# A nanobody against a 3H domain-containing protein

An aspartate sits among aliphatic side chains on the β-strands of the target, a 3H domain-containing protein from Eubacteriales. In the starting nanobody, an arginine from the CDR3 loop paired with it, while CDR2 and the framework met neighbouring strands and loops. All structures and binding effects described here were computed, not measured.

Target sequence: MIATPRGYILAQKKTGLVRRIPCRHKAQEMKEEMEILVDNGCTILDVIVEHPVYGQLVGQLNASTRYDISEFLKKVEKSEAAPLCGLTGGVHLHTVVCPDETAYKRVTDELRARGFLYE

Starting nanobody: QVQLVETGGGLVQAGGSLRLSCAASGNISIFDLMGWYRQAPGKQRELVAAILSNGRLIYADSVQGRFTISRDNAKNAVYLQMNSLTPEDTAVYFCNALRVDRAGGGDFYDYWGQGTQVTVSS

The two are predicted to dock like this:
């Protein structure tokens, strides 16, 4: 479970090769963080932010490539919604599908090395 | 509760083909992901192919170009056409369906078949 301003959500849920990965970083680092996931063969199903004012904000993106990430971020930039991660201390979650456990380990190791993994 | 039943596994010679079927007991259009995993003896489970809710297809590198995933929403079924099989494809193949509940605390609703054995002889 991860504590957020509005309560708790499940983190590190392990069902098959689907994982929920908690991240924390500056808003401008979001693209780089997502690219680590897809470059290791993972697919990002969503971005989940627990916002103290707006509640749970969910973006479904089903992204497998850098192009998919860029298209999603363009949509977010054009939206009237508040920035996804800046107001909650930069904490958000991804639901990801990994090709195998080795890919999941590589992704979490890289996120940790970059300081993006929220522990 | 959704139940998944795989059929179509068996023994096949290298270079041959098999078609796996996964029949679901309920509406498959609600899933974020439906697809196939496999596990060979002594190896980790791996994703083989999947269909995402937006229609995007995912294939493992090792099966790209040889395997084709498809679905039939009217029959609540997902299929895996496996061509040019090699002994490295020998494994138990599992049908999987995932629904992600993002409201509140958020849970995965993960459904698995019991698996079907595929054995590719040299």

Residues are numbered sequentially along each chain, not by an antibody scheme. Every replacement was made in the binder, and each trial was compared with the best design so far.

## CDR3 and CDR1 along the target's strands

In the first trial, variant F108→K behaved as a severely compromised binder in the prediction. The CDR3 phenylalanine had rested against target K13, V18, R19, R20 and T95, whereas the variant found no reliable pose. Lysine probably sacrificed nonpolar packing while bringing positive charge to an already basic patch.

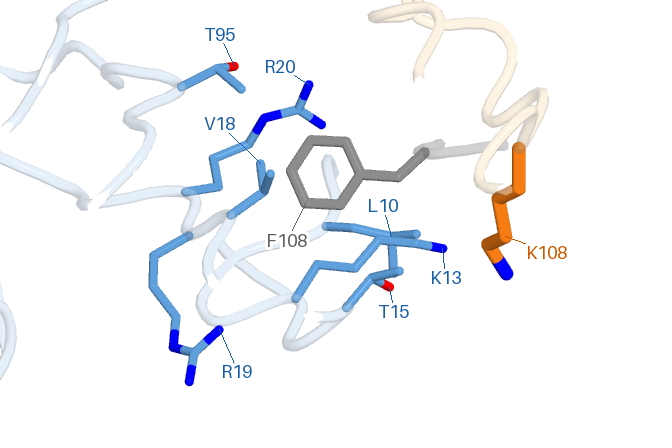
F108→K overlaid on the earlier pose, with the old side chain gray, the new one orange and target residues, including K13, V18 and R20, blue. Only one of the repeated predictions is pictured each time, with dashes for its possible hydrogen bonds; some don't hold up in repeat predictions, and the text doesn't count them.

With D32→N, predicted binding became much worse. This CDR1 aspartate had only grazed target Q60, yet the variant could not be placed with confidence. So slight a contact did not explain the loss.

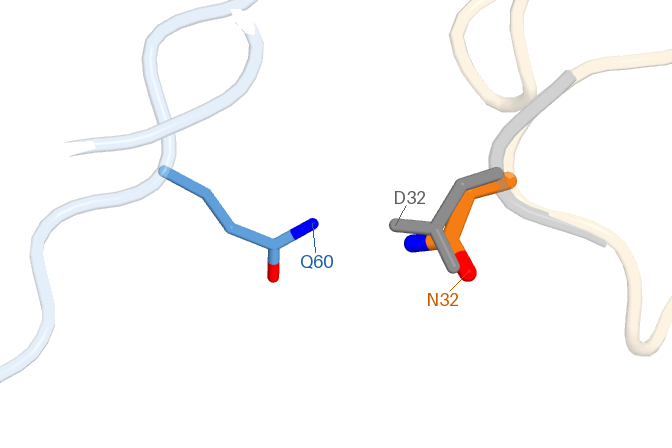
D32→N overlaid on the earlier pose beside target Q60.

For the binder carrying D32→N/R102→Y/G104→S, computed association was favored over the starting design. Binder Y102 replaced arginine's salt bridge to target D46 with a hydrogen bond and kept the packing against target D46, I48, V58 and Q60. Binder N32 still grazed target Q60, binder S104 had no lasting contact, and binder F108 lost its packing against target T95.

A ring with a hydroxyl plausibly suited this partly nonpolar, partly acidic surface, although tyrosine's contribution was not isolated. All three replacements were carried forward, including one that had been unfavorable alone.

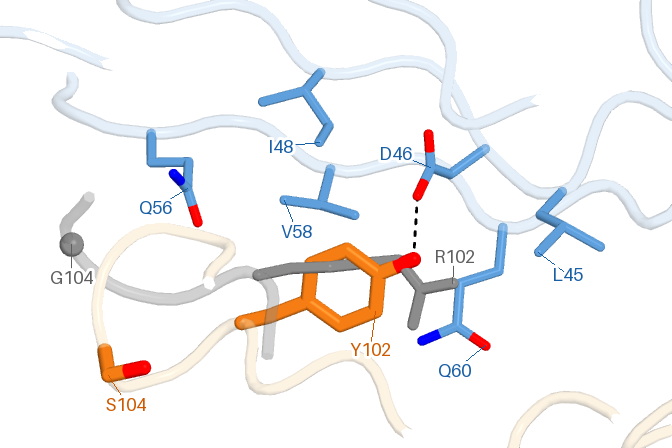
R102→Y/G104→S with target D46, I48, V58 and Q60.

Y102→A was predicted to render the binder far less potent at binding the target. Alanine could supply neither the hydrogen bond to target D46 nor the ring's broad packing, and no dependable pose emerged. The design evidently relied on the tyrosine side chain.

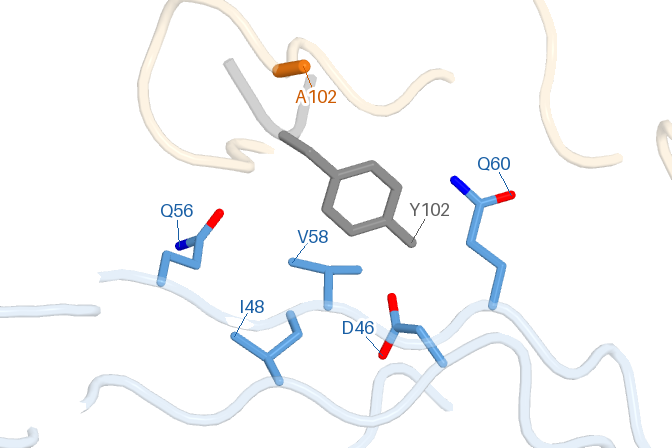
Y102→A overlaid on the earlier pose near target D46, I48 and V58.

## CDR2 and the flanks of CDR3

Modeling suggested that S53→P/L98→P greatly loosened binding. Binder S53 had hydrogen-bonded to target N62, and binder L98 had lain against target V18; the variant had no convincing placement. Proline restricts the backbone and lacks an amide hydrogen, so either replacement might have distorted its loop.

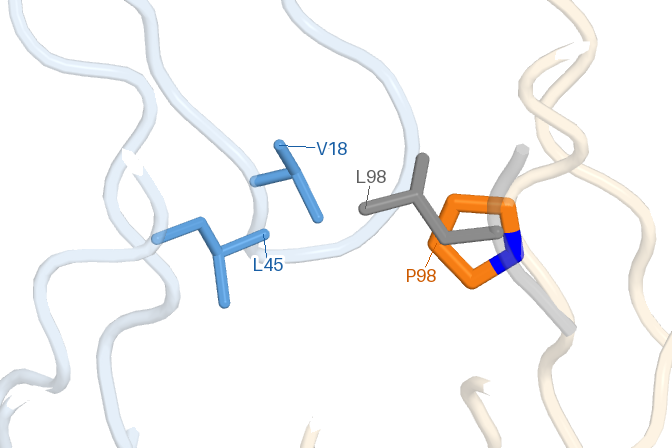
L98→P overlaid on the earlier pose near target V18 and L45.

Variant G106→A behaved in the model as roughly equivalent to the best design so far. Both residues hydrogen-bonded to target R20 through the binder's backbone, which probably explains why an added methyl group mattered little. Glycine was retained.

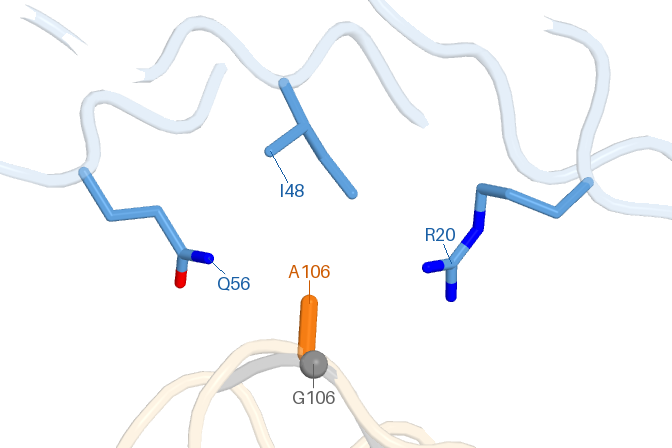
G106→A with target R20, I48 and Q56.

When it came to N54→T/F108→E, predicted binding fell sharply. Binder N54 had packed against and hydrogen-bonded to target N62, while binder F108 had covered target V18 and R20. No reliable pose remained. Glutamate apparently could not substitute for the ring despite the nearby positive charge, though threonine may have shared the blame.

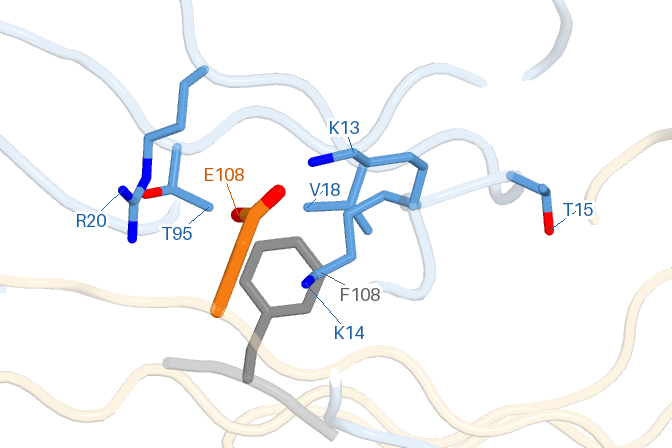
F108→E with target K13, V18 and R20.

For the binder carrying D110→R, modeled association was strongly disfavored. The aspartate had sat against target T15 and hydrogen-bonded to the backbone of target G16. Arginine is longer and cannot take over an acceptor's role, which may explain why the variant lacked a settled pose.

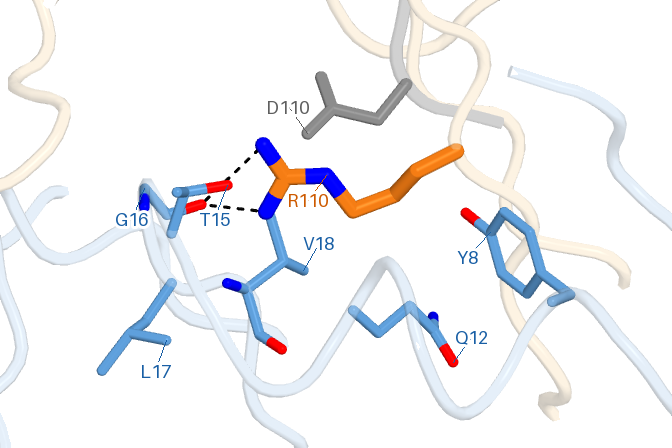
D110→R with target T15, G16 and L17.

N54→D/Y102→R/D110→M was expected to make the nanobody a much weaker binder. The original side chains had hydrogen-bonded to target N62, D46 and the G16 backbone, respectively. With all three altered, no trustworthy complex emerged, and the loss could not be assigned to any one replacement.

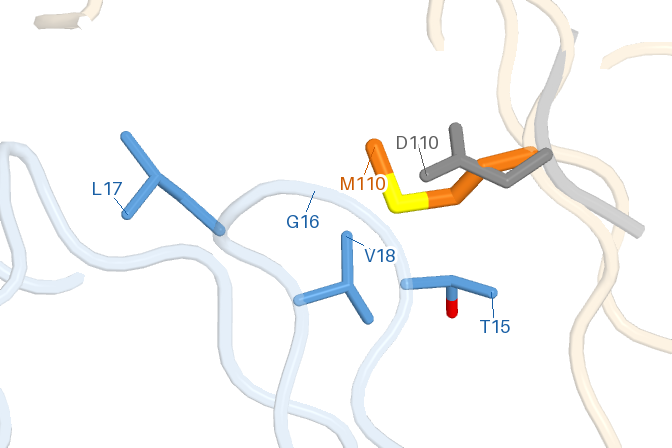
D110→M overlaid on the earlier pose near target T15 and G16.

The modeled complex suggested that R56→S/F108→L tightened binding. Binder R56 had formed a salt bridge with target D68 and a hydrogen bond to the backbone of target N62, whereas serine made no persistent contact. Binder L108 kept phenylalanine's packing against target R20 but not V18.

These lost contacts did not explain the gain, and neither replacement was tested alone. Leucine did show that position 108 need not be aromatic. Both replacements were carried forward.

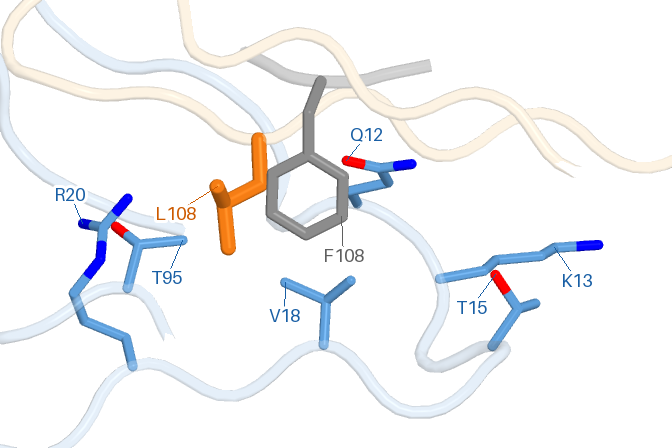
F108→L with target K13, V18 and R20.

## Packing around target T43, R20 and T95

Variant I58→H/D107→V behaved as a much poorer binder in the prediction. Binder I58 had leaned on target T43, but the nanobody now adopted a different pose, with its H58 against target V58. Binder D107 had lacked a steady partner in the best design so far, and valine only brushed target R20 and L93. The shift obscured each replacement's effect.

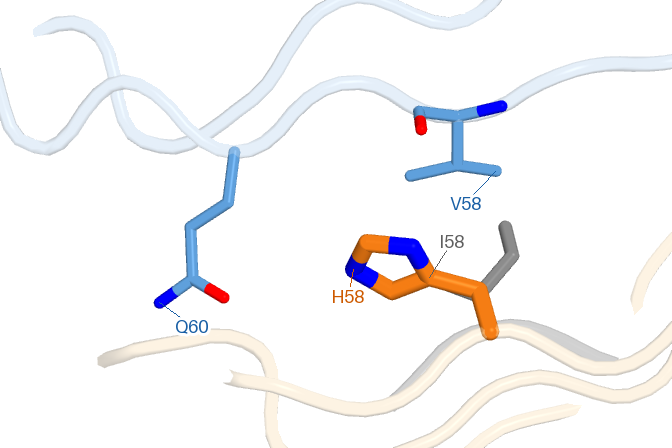
I58→H near target V58 and Q60, with the old binder overlaid on the new pose.

With Y102→V/L108→Y, computed binding became far worse. The earlier side chains had engaged the target's D46 patch and R20, respectively, and the variant had no credible pose. Valine, like alanine, lacked tyrosine's reach and hydroxyl, although the new ring at binder position 108 may also have interfered.

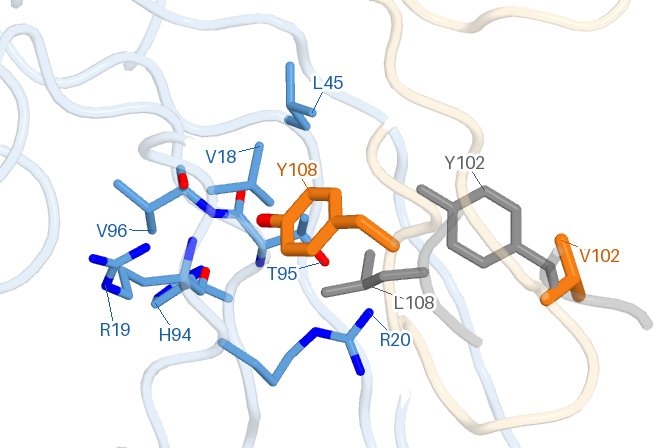
Y102→V/L108→Y overlaid on the earlier pose near target V18, R20, L45 and T95.

For the binder carrying L52→F, predicted association was heavily disfavored. Leucine had touched target N62, and phenylalanine reached target T43 and L45 as well. However, binder S53 lost its hydrogen bond to target N62, and binder N54 lost its packing there. The larger ring seemingly gained contacts at its neighbours' expense.

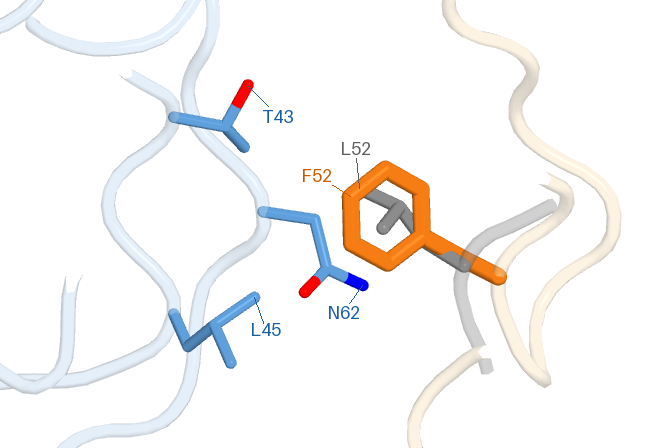
L52→F with target T43, L45 and N62.

Y102→R/G106→P/D110→E was predicted to leave the binder far less able to bind. The replaced residues had hydrogen-bonded to target D46, R20 and T15, respectively, and no pose could now be assigned with confidence. Losing the ring, stiffening the loop or lengthening the acidic side chain could each have contributed.

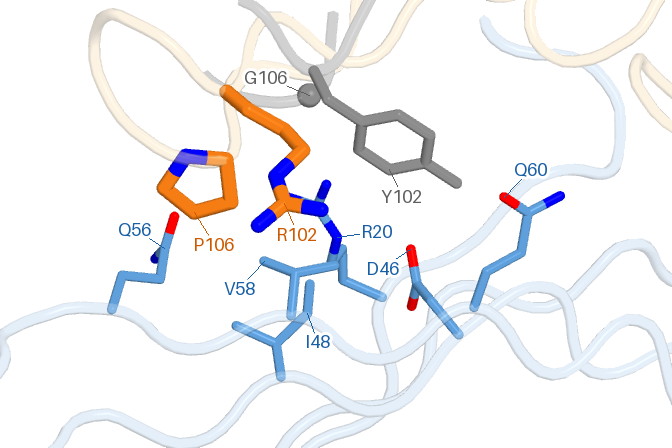
Y102→R/G106→P with target R20, D46, I48 and V58.

Modeling indicated that V100→I/Y102→R/L108→F loosened binding greatly. Binder V100 had skimmed target R20, D46 and T95, while binder Y102 and L108 had covered the target's D46 patch and R20. The variant had no dependable placement. Every design combining binder N32 and R102 had fared badly, which cast suspicion on that pairing without proving it responsible here.

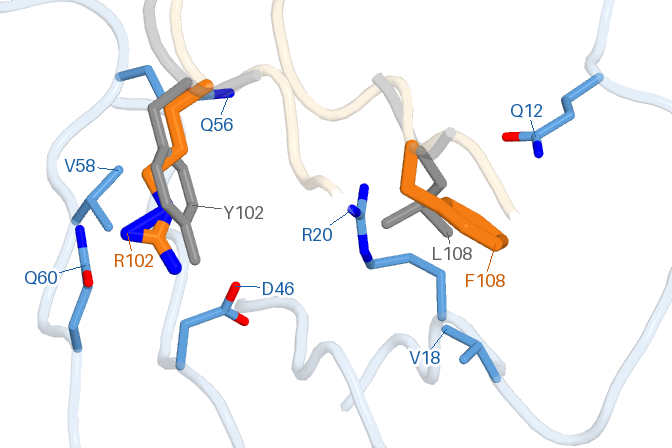
Y102→R/L108→F overlaid on the earlier pose near target V18, R20, D46 and V58.

Variant V100→I behaved as an improved binder in the model. Where valine had made only glancing contacts, isoleucine packed against target T95, and binder L52 gained contact with target L45. The extra carbon probably filled a small gap. This replacement was carried forward, and it suggested that the preceding loss had arisen from its companions.

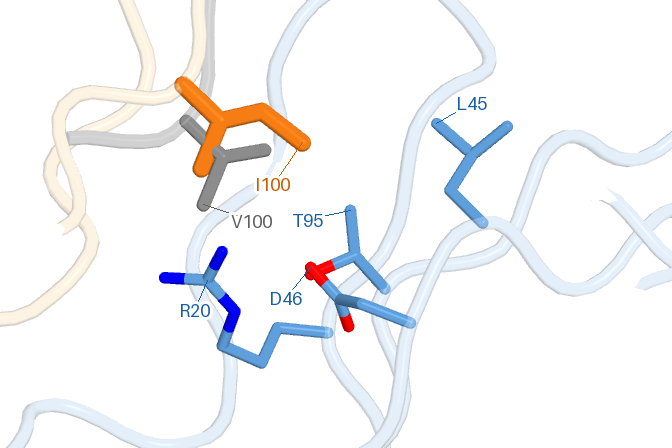
V100→I with target R20, L45, D46 and T95.

As for L52→I/I100→F/L108→N, predicted binding deteriorated sharply. Binder L52 had met target L45 and N62, binder I100 had met target T95, and binder L108 had met target R20. No reliable pose survived. Altered branching, excess bulk and added polarity, respectively, were all plausible causes.

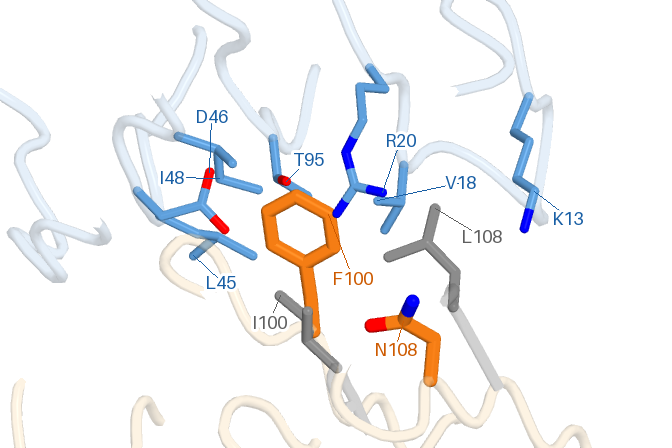
I100→F/L108→N overlaid on the earlier pose near target V18, R20, D46 and T95.

## The interface as a whole

The best design overall carried D32→N/R56→S/V100→I/R102→Y/G104→S/F108→L. It was predicted to bind far better than the starting nanobody, although its interface was modeled with only moderate confidence.

Final nanobody: QVQLVETGGGLVQAGGSLRLSCAASGNISIFNLMGWYRQAPGKQRELVAAILSNGSLIYADSVQGRFTISRDNAKNAVYLQMNSLTPEDTAVYFCNALRIDYASGGDLYDYWGQGTQVTVSS

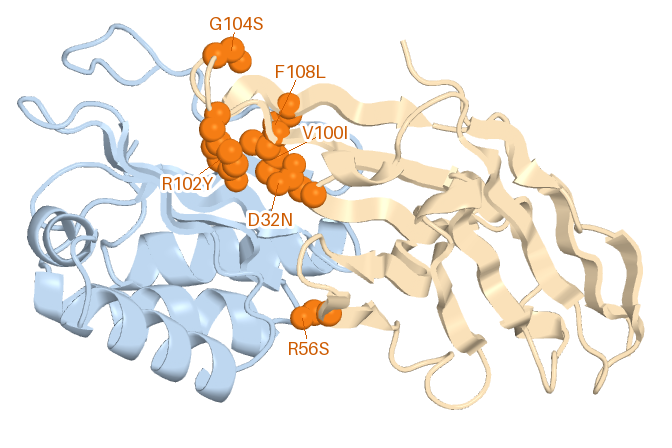
The final complex, with the target pale blue, the binder pale orange and side chains that differ from the start as orange spheres.

In CDR3, the predictions favored tyrosine at position 102, hydrogen-bonding to target D46 while covering target I48, V58 and Q60. They also favored isoleucine at binder position 100 against target T95, a nonpolar residue such as leucine at 108 against target R20, and aspartate at 110 beside target T15 and G16. Either glycine or alanine served at binder position 106.

In CDR2, the favored arrangement kept L52, S53 and N54 around target N62, and binder I58 against target T43. Binder L98 lay against target V18, while binder L33, Y37, Q44, L47 and W112 made further contacts that were never varied.

The predictions argued against charge at binder position 108, a small side chain at 102, arginine at 102 alongside N32, arginine at 110 and phenylalanine at 52. Prolines in the contacting loops also appeared best avoided, although they were tried only in combinations.